# Fitting a nanobody to Treponema chorismate mutase

This site on Treponema chorismate mutase mixes exposed hydrophobic side chains with charges and amides, spread over helices and loops. A binder has to cover the greasy parts while compensating the polar groups for any water it displaces.

Target sequence: MNGKRLYCIRGAVCCENTKDSIQENVGLLCAKVFRENMISAESLVNIQFTVTPDLDALNPATALRHYDTGVDTSAVPLFCSQEPVVRNMLPKVVRLMVTAYLPEGTAVVPSYLNGAQVLRPDLGRGSSV

Starting nanobody: EVQLLESGGGEVQPGGSLRLSCAASGFTLSDYNMHWYRQAPGKQREWVSTINVMGGTLYASSVKGRFTISRDNAKNTLYLQMSSLRAEDTAVYYCAKASFEYGISGTSYYWGQGTLVTVKP

Co-folded model of the target and the binder:
């Protein structure tokens, strides 16, 4: 790639276990990640999601397909897995990792929304990756 | 500590307007989806409106077109502008924030104390 390399950008959002909540919150998370990292449709390689087992009302990949993020994701491979069940895990969380080509030297900006901020307390007051 | 303090309720004639406020402290209001709920006497608490983290708004069908949710991030305050008020809008109104806690399978809510809106016949 001409001065570009692959980056992985992480994010998470908490939501209620309803189709509407998952649809809206996953869409918002993706839109925010795309905007803050200057993502274009041509730069996207794939998006991987995980869901906690208490979110079974809608597949996050389906939620993204039906949400207007401002970036056309119709040709982007999407994959969704169930989050490992671990004692004292944060409930009702959709996590994502976006793989995209970006200009070399890009400082990627992760997003943690609607309660998912507790997963990265190091990001709340100072920048870190 | 998370605190939510509602104000702006009162008595109003049918067709009148009121603006409710919810002052938030202990968290950044714009980092969370924020909600208004209401509870009429003898009824269950019902959802009224939501403003999401990106500023998008959603309304219950019973209030769409008459109520407007908004926020002022600098004041960390949520608002509900109510117009064309009807007798059926009489209720205690609450602002709310969902809470997701490690190791807790359900969803908790932080609620304010509520503000009474009475639409006189």
């Amino acid at each position: 790639m001409n001065g570009k390399r692959l980056y992985c950008i992480r994010g998470a959002v908490c939501c209620e276990n309803t189709k509407d909540s998952i649809q809206e919150n996953v869409g918002l998370l993706c839109a925010k990640v795309f905007r803050e990292n200057m993502i274009s449709a041509e730069s996207l390689v794939n998006i991987q999601f995980t869901v906690t087992p208490d979110l079974d009302a809608l597949n996050p990949a389906t939620a993204l397909r039906h949400y207007d993020t401002g970036v056309d994701t119709s040709a982007v491979p999407l994959f969704c897995s169930q989050e490992p069940v671990v004692r004292n895990m944060l409930p009702k969380v959709v996590r994502l990792m976006v793989t995209a080509y970006l200009p070399e030297g890009t400082a990627v900006v992760p997003s943690y929304l609607n309660g998912a901020q507790v997963l990265r307390p190091d990001l709340g007051r100072g920048s870190s990756v | 500590e998370v605190q939510l303090l509602e104000s702006g309720g009162g008595e109003v004639q049918p067709g009148g307007s009121l603006r409710l406020s919810c002052a938030a402290s202990g968290f950044t209001l714009s980092d969370y989806n924020m909600h208004w709920y209401r509870q009429a006497p003898g009824k269950q608490r019902e959802w009224v409106s939501t403003i999401n983290v990106m500023g998008g708004t959603l309304y219950a069908s019973s209030v769409k077109g008459r109520f407007t949710i908004s926020r002022d991030n600098a004041k960390n305050t949520l608002y509900l502008q109510m117009s064309s008020l009807r007798a059926e809008d009489t209720a205690v109104y609450y602002c709310a924030k969902a809470s997701f806690e490690y190791g807790i399978s359900g969803t908790s809510y932080y609620w304010g104390q509520g503000t009474l809106v009475t639409v006189k016949p």

All structures and binding outcomes here are computed from modelled interfaces, not measured. Numbering is sequential along each chain, with no antibody scheme. Each trial modifies the current lead, meaning the best design so far.

## The CDR1 and CDR2 asparagines

Trial 1 is Asn52Tyr/Gly56Ser. Predicted affinity worsens. In the starting binder, Asn52 hydrogen-bonds to target Glu24 and rests against target Leu28, while Gly56 makes no lasting contact. The variant has no reliable pose, so losing that bond is only a possible explanation.

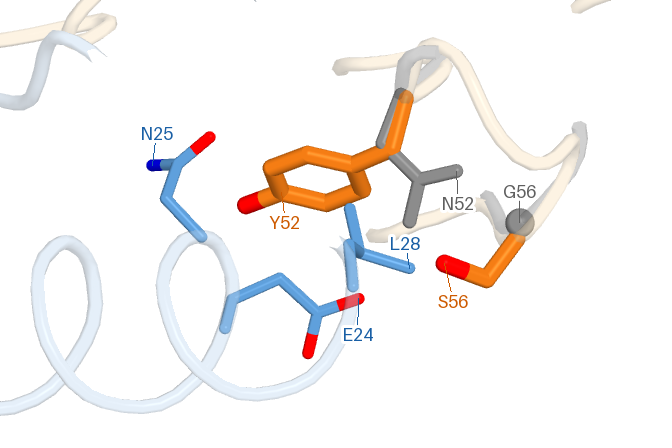
Asn52Tyr/Gly56Ser overlaid on the earlier pose, with old side chains gray, new ones orange, and target Glu24, Asn25 and Leu28 blue. Throughout, dashed lines are the polar contacts of just the one model drawn; the description keeps to bonds found in a majority of the models.

With Asn33Gln/Ser105Ala in trial 2, binding is expected to decrease. Binder Asn33 hydrogen-bonds to target Asn25 and, through its backbone, to target Asn114; Ser105 has no steady partner. Glutamine's extra methylene may misplace the amide, though the variant cannot be positioned with confidence.

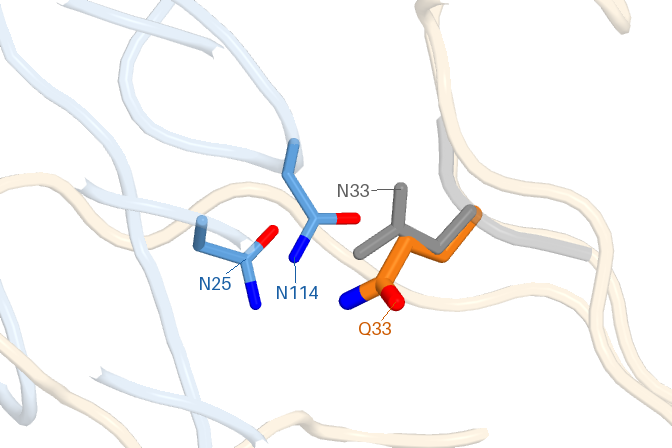
Asn33Gln overlaid on the earlier pose, beside target Asn25 and Asn114.

Trial 3 modifies the binder through Asp31Glu/Asn52Tyr, and computed affinity falls. Binder Asp31 bonds to target Asn114 and Gln117 through its backbone, so a longer acid offers no obvious gain, and the Asn52 amide is again removed. No dependable pose shows which matters.

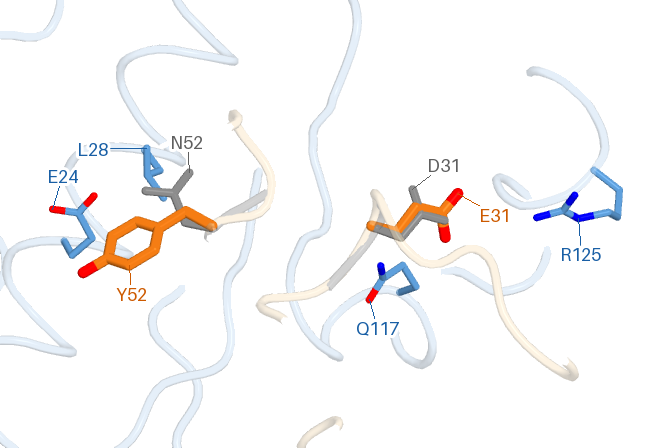
Asp31Glu/Asn52Tyr overlaid on the earlier pose, with target Glu24, Leu28, Gln117 and Arg125.

## The CDR3 phenylalanine

Trial 4's Phe100Tyr/Ser108Tyr variant is predicted to bind more weakly than the current lead. Binder Phe100 lies against target Cys14, Cys15 and Lys92, while Ser108 makes no stable contact. Either the added hydroxyl or the new ring could interfere, but the variant's placement is uncertain.

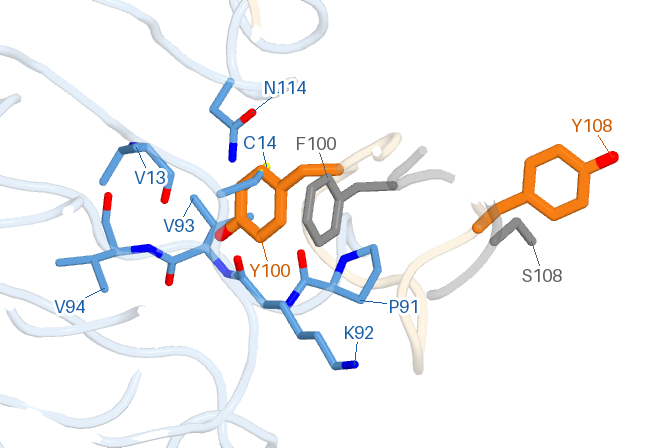
Phe100Tyr/Ser108Tyr overlaid on the earlier pose, near target Cys14, Pro91, Lys92 and Asn114.

In trial 5, Ala98Val/Phe100Arg likely loses on predicted binding. Binder Ala98 only grazes target Glu16. Arginine replaces a packed ring with a positive charge near target Lys92, a plausible penalty that no trustworthy pose confirms.

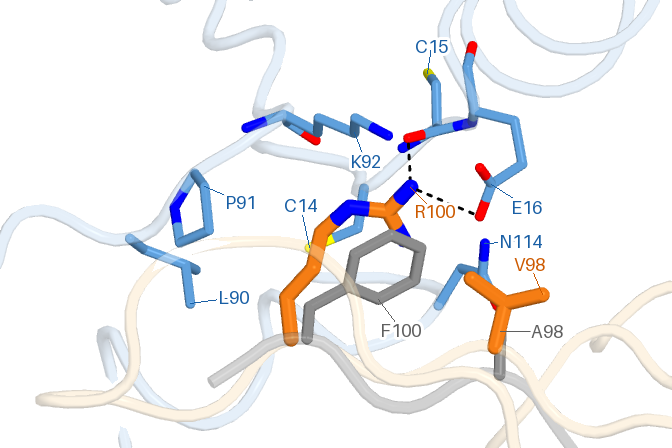
Ala98Val/Phe100Arg with target residues including Cys14, Cys15, Glu16 and Lys92.

Trial 6 is Phe100Trp/Ser105Tyr. Modelled affinity worsens. The indole may be too large for the space binder Phe100 occupies, but the pose is unresolved, and added bulk at the previously unengaged position 105 could also matter.

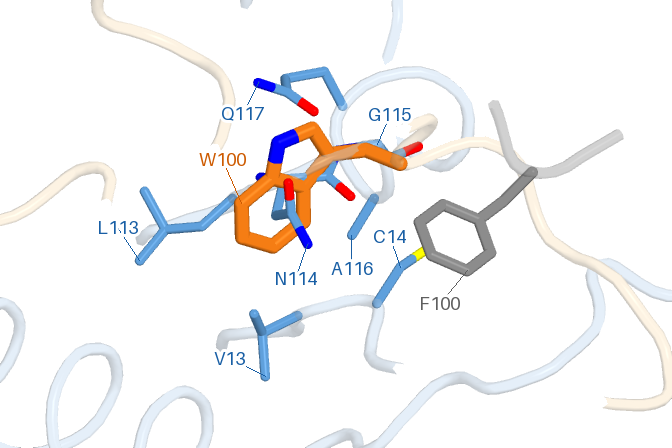
Phe100Trp overlaid on the earlier pose, near target Val13, Cys14 and Leu113 through Gln117.

## CDR1 and CDR2 along the target helix

With Asp31His/Asn33His in trial 7, binding is expected to decrease. Two imidazole rings could disturb CDR1's hydrogen bonds to target Asn25, Asn114 and Gln117, although no reliable pose emerges. The starting design remains the current lead.

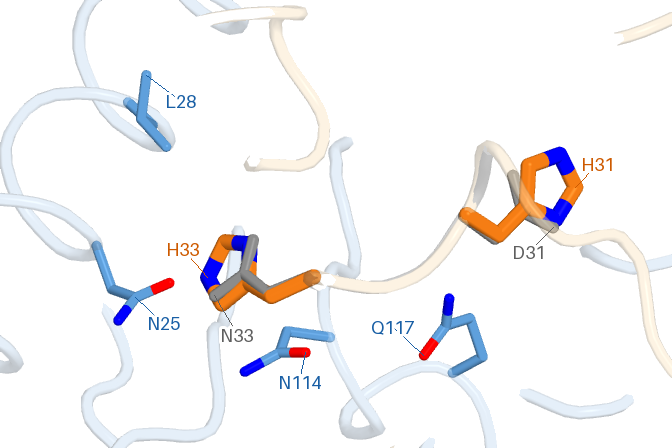
Asp31His/Asn33His overlaid on the earlier pose, with target Asn25, Leu28, Asn114 and Gln117.

Trial 8 modifies the binder through Asn52Tyr/Leu58Lys, and predicted affinity rises sharply. Binder Tyr52 trades asparagine's hydrogen bond for packing across target Glu24, Asn25 and Leu28. Where Leu58 had no steady contact, Lys58 forms salt bridges with target Asp20 and Glu24. Binder Gly103 gains a backbone bond to target Asn88, while contacts with target Leu113, Gly115 and Gln117 drop away.

Because Tyr52 also appears in two losing variants, charge pairing by Lys58 is an attractive explanation, but neither substitution is tested alone. Both carry forward.

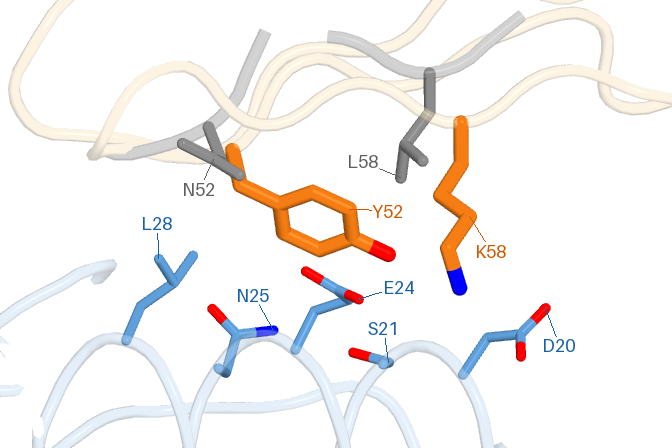
Asn52Tyr/Leu58Lys with target Asp20, Ser21, Glu24, Asn25 and Leu28.

## CDR3, the target loops and the flanking contacts

Trial 9's Phe100Val/Glu101Trp variant is predicted to be a far weaker binder than the current lead. Valine probably cannot cover target Cys14, Cys15 and Lys92 as the ring does. Tryptophan adds bulk where binder Glu101 merely brushes target Met89, Leu90 and Pro91. The new contacts cannot be assigned reliably.

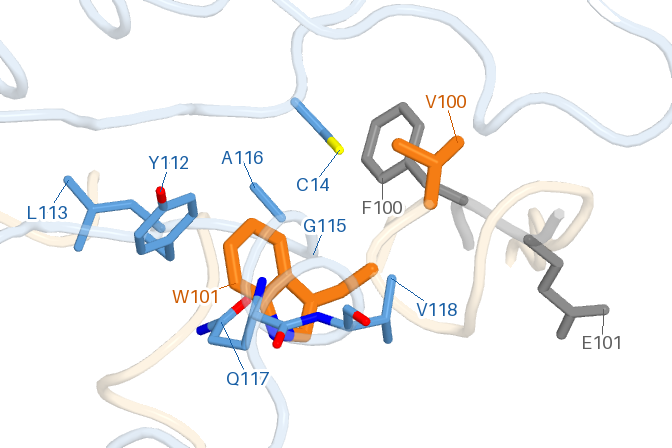
Phe100Val/Glu101Trp overlaid on the earlier pose, near target Cys14, Tyr112, Leu113 and Val118.

In trial 10, Gly56Ser/Glu101Gly likely wins on predicted binding by a wide margin, and becomes the current lead. Binder Ser56 adds a hydrogen bond to target Glu24, while Gly101 stays marginal to the interface. Elsewhere, binder Tyr32, Ala98 and Tyr102 gain packing against target Gly115, Glu16 and Met89 respectively, although CDR3 loses hydrogen bonds to the target backbone at Asn88, Met89 and Val118.

Glycine may let the loop settle differently. Ser56 was also part of the loss in trial 1, so any benefit from it may depend on its neighbours.

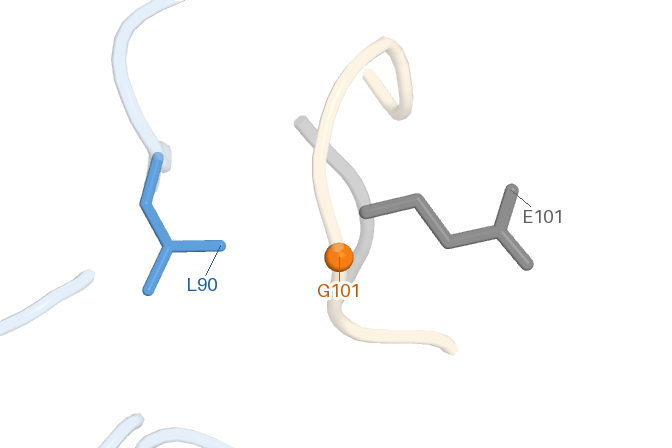
Glu101Gly beside target Leu90.

Trial 11 is Met54Leu/Tyr102Ser. Computed affinity worsens greatly. Binder Leu54 retains methionine's contacts with target Leu28 and Lys32. Ser102, however, touches only target Asn88, whereas tyrosine covered target Met89, Leu90 and Val118. Uncovering that hydrophobic patch seems the likelier cost.

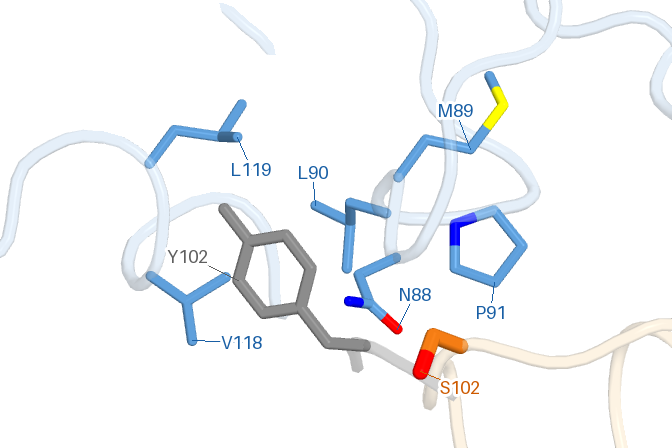
Tyr102Ser with target Asn88 through Pro91, Val118 and Leu119.

With Met54Tyr/Ile104Tyr in trial 12, binding is expected to decrease steeply. Binder Tyr54 keeps target Lys32 but exchanges target Leu28 for Leu113. Tyr104 reaches target Val85 and Met89, where isoleucine only skimmed target Pro91. CDR3 regains hydrogen bonds to the target backbone but loses the Ala98 and Tyr102 packing acquired in trial 10. These mixed changes do not clearly explain so large a loss, and they show that new contacts need not improve a design.

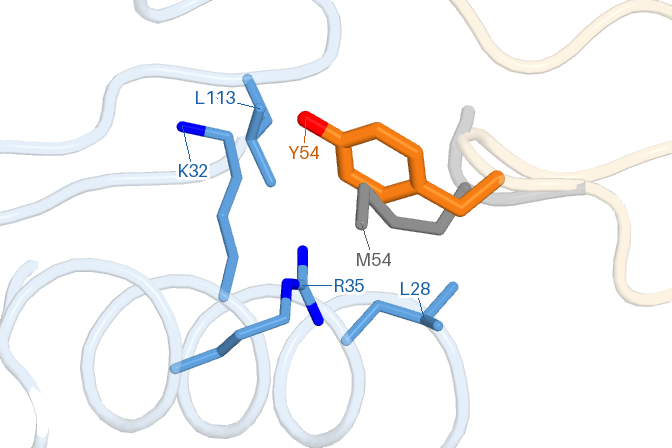
Met54Tyr with target Leu28, Lys32, Arg35 and Leu113.

Trial 13 modifies the binder through Asp31Tyr/Phe100Tyr, and modelled affinity falls. Binder Asp31 is scarcely engaged in the current lead, and Tyr31 reaches target Val129. Tyr100 keeps phenylalanine's packing and hydrogen-bonds to target Glu16, but binder His35 loses its bond to that same acid. The hydroxyl may simply displace an existing partner.

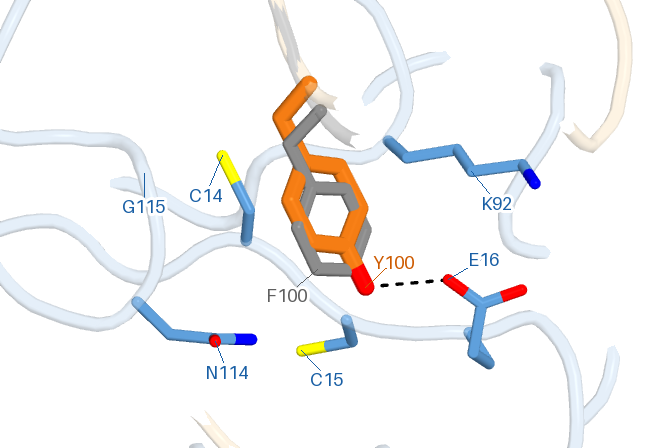
Phe100Tyr with target Cys14, Cys15, Glu16, Lys92, Asn114 and Gly115.

In trial 14, Tyr102Arg/Ile104Asp likely loses heavily on predicted binding. Binder Arg102 lies along target Asn88, Met89 and Leu90 and bonds to the backbone of target Val118, but no longer packs against that residue. Asp104 finds no steady partner, and binder His35 and Ala98 both lose target Glu16. Charged groups probably suit this largely nonpolar patch poorly, since they are costly to strip of water.

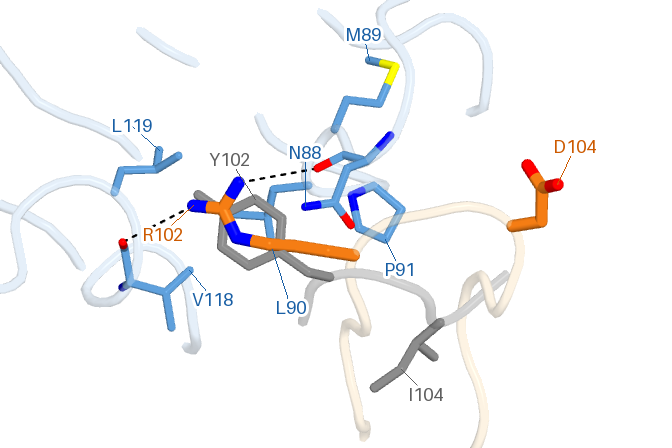
Tyr102Arg/Ile104Asp with target Asn88 through Pro91, Val118 and Leu119.

Trial 15 is Ser99Arg/Thr107Asn. Predicted affinity improves, and both substitutions join the current lead. The two binder positions make only glancing contact with target Lys92 before and after, so the contacts do not explain the gain.

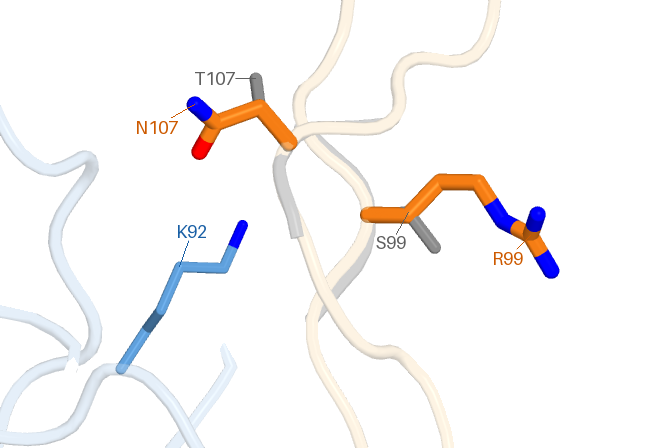
Ser99Arg/Thr107Asn beside target Lys92.

## CDR1 against the target asparagines

With Tyr32Ile/Asn33His in trial 16, binding is expected to decrease greatly. Binder Ile32 keeps target Asn114 but exchanges target Gly115 for Val129, while His33 preserves asparagine's hydrogen bonds. Further away, binder His35, Tyr52 and Ser56 lose contacts with target Glu16, Asn25 and Glu24 respectively. The pair may shift how the nanobody sits, which a regained bond to target Gln117 apparently cannot offset.

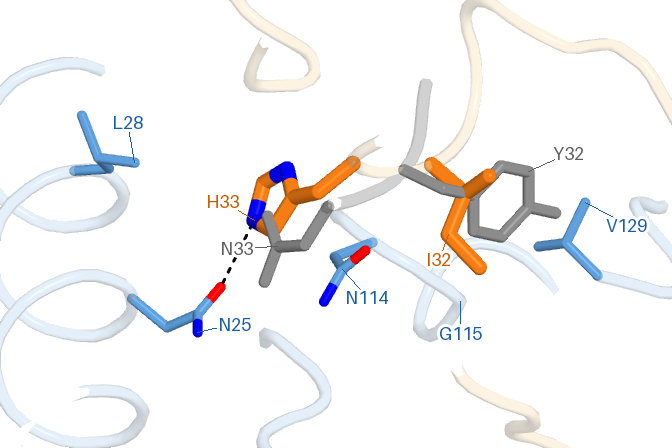
Tyr32Ile/Asn33His with target Asn25, Leu28, Asn114, Gly115 and Val129.

## The whole interface

The best design comes from trial 15 and carries Asn52Tyr/Gly56Ser/Leu58Lys/Ser99Arg/Glu101Gly/Thr107Asn. It is predicted to bind far better than the start, with a confidently modelled interface.

Final nanobody: EVQLLESGGGEVQPGGSLRLSCAASGFTLSDYNMHWYRQAPGKQREWVSTIYVMGSTKYASSVKGRFTISRDNAKNTLYLQMSSLRAEDTAVYYCAKARFGYGISGNSYYWGQGTLVTVKP

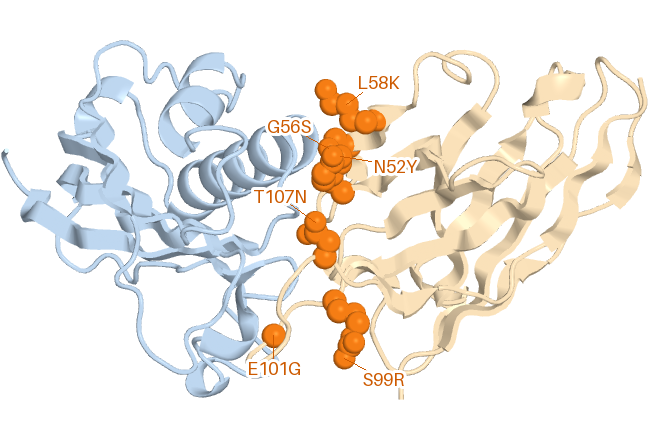
The final complex, with the target pale blue, the binder pale orange and side chains that differ from the start as orange spheres.

The predictions favor a CDR2 that complements both sides of the target helix's chemistry: a cation at 58 and a small hydrogen-bond donor at 56 for target Glu24, with Tyr52 and Met54 covering target Leu28. In CDR1 they favor Tyr32 and the compact amide of Asn33 against target Asn114. In CDR3 they favor Phe100 against the target cysteines, and Tyr102 over target Met89, Leu90 and Val118, with glycine between the two rings. Binder His35 and Tyr109 supply hydrogen bonds to target Glu16, while Arg99 and Asn107 are favored as a pair without a clear structural reason.

The predictions argue against resizing binder Phe100, making position 102 small or charged, or enlarging Asn33. Each of those changes comes paired with another substitution, so these cautions remain inferences.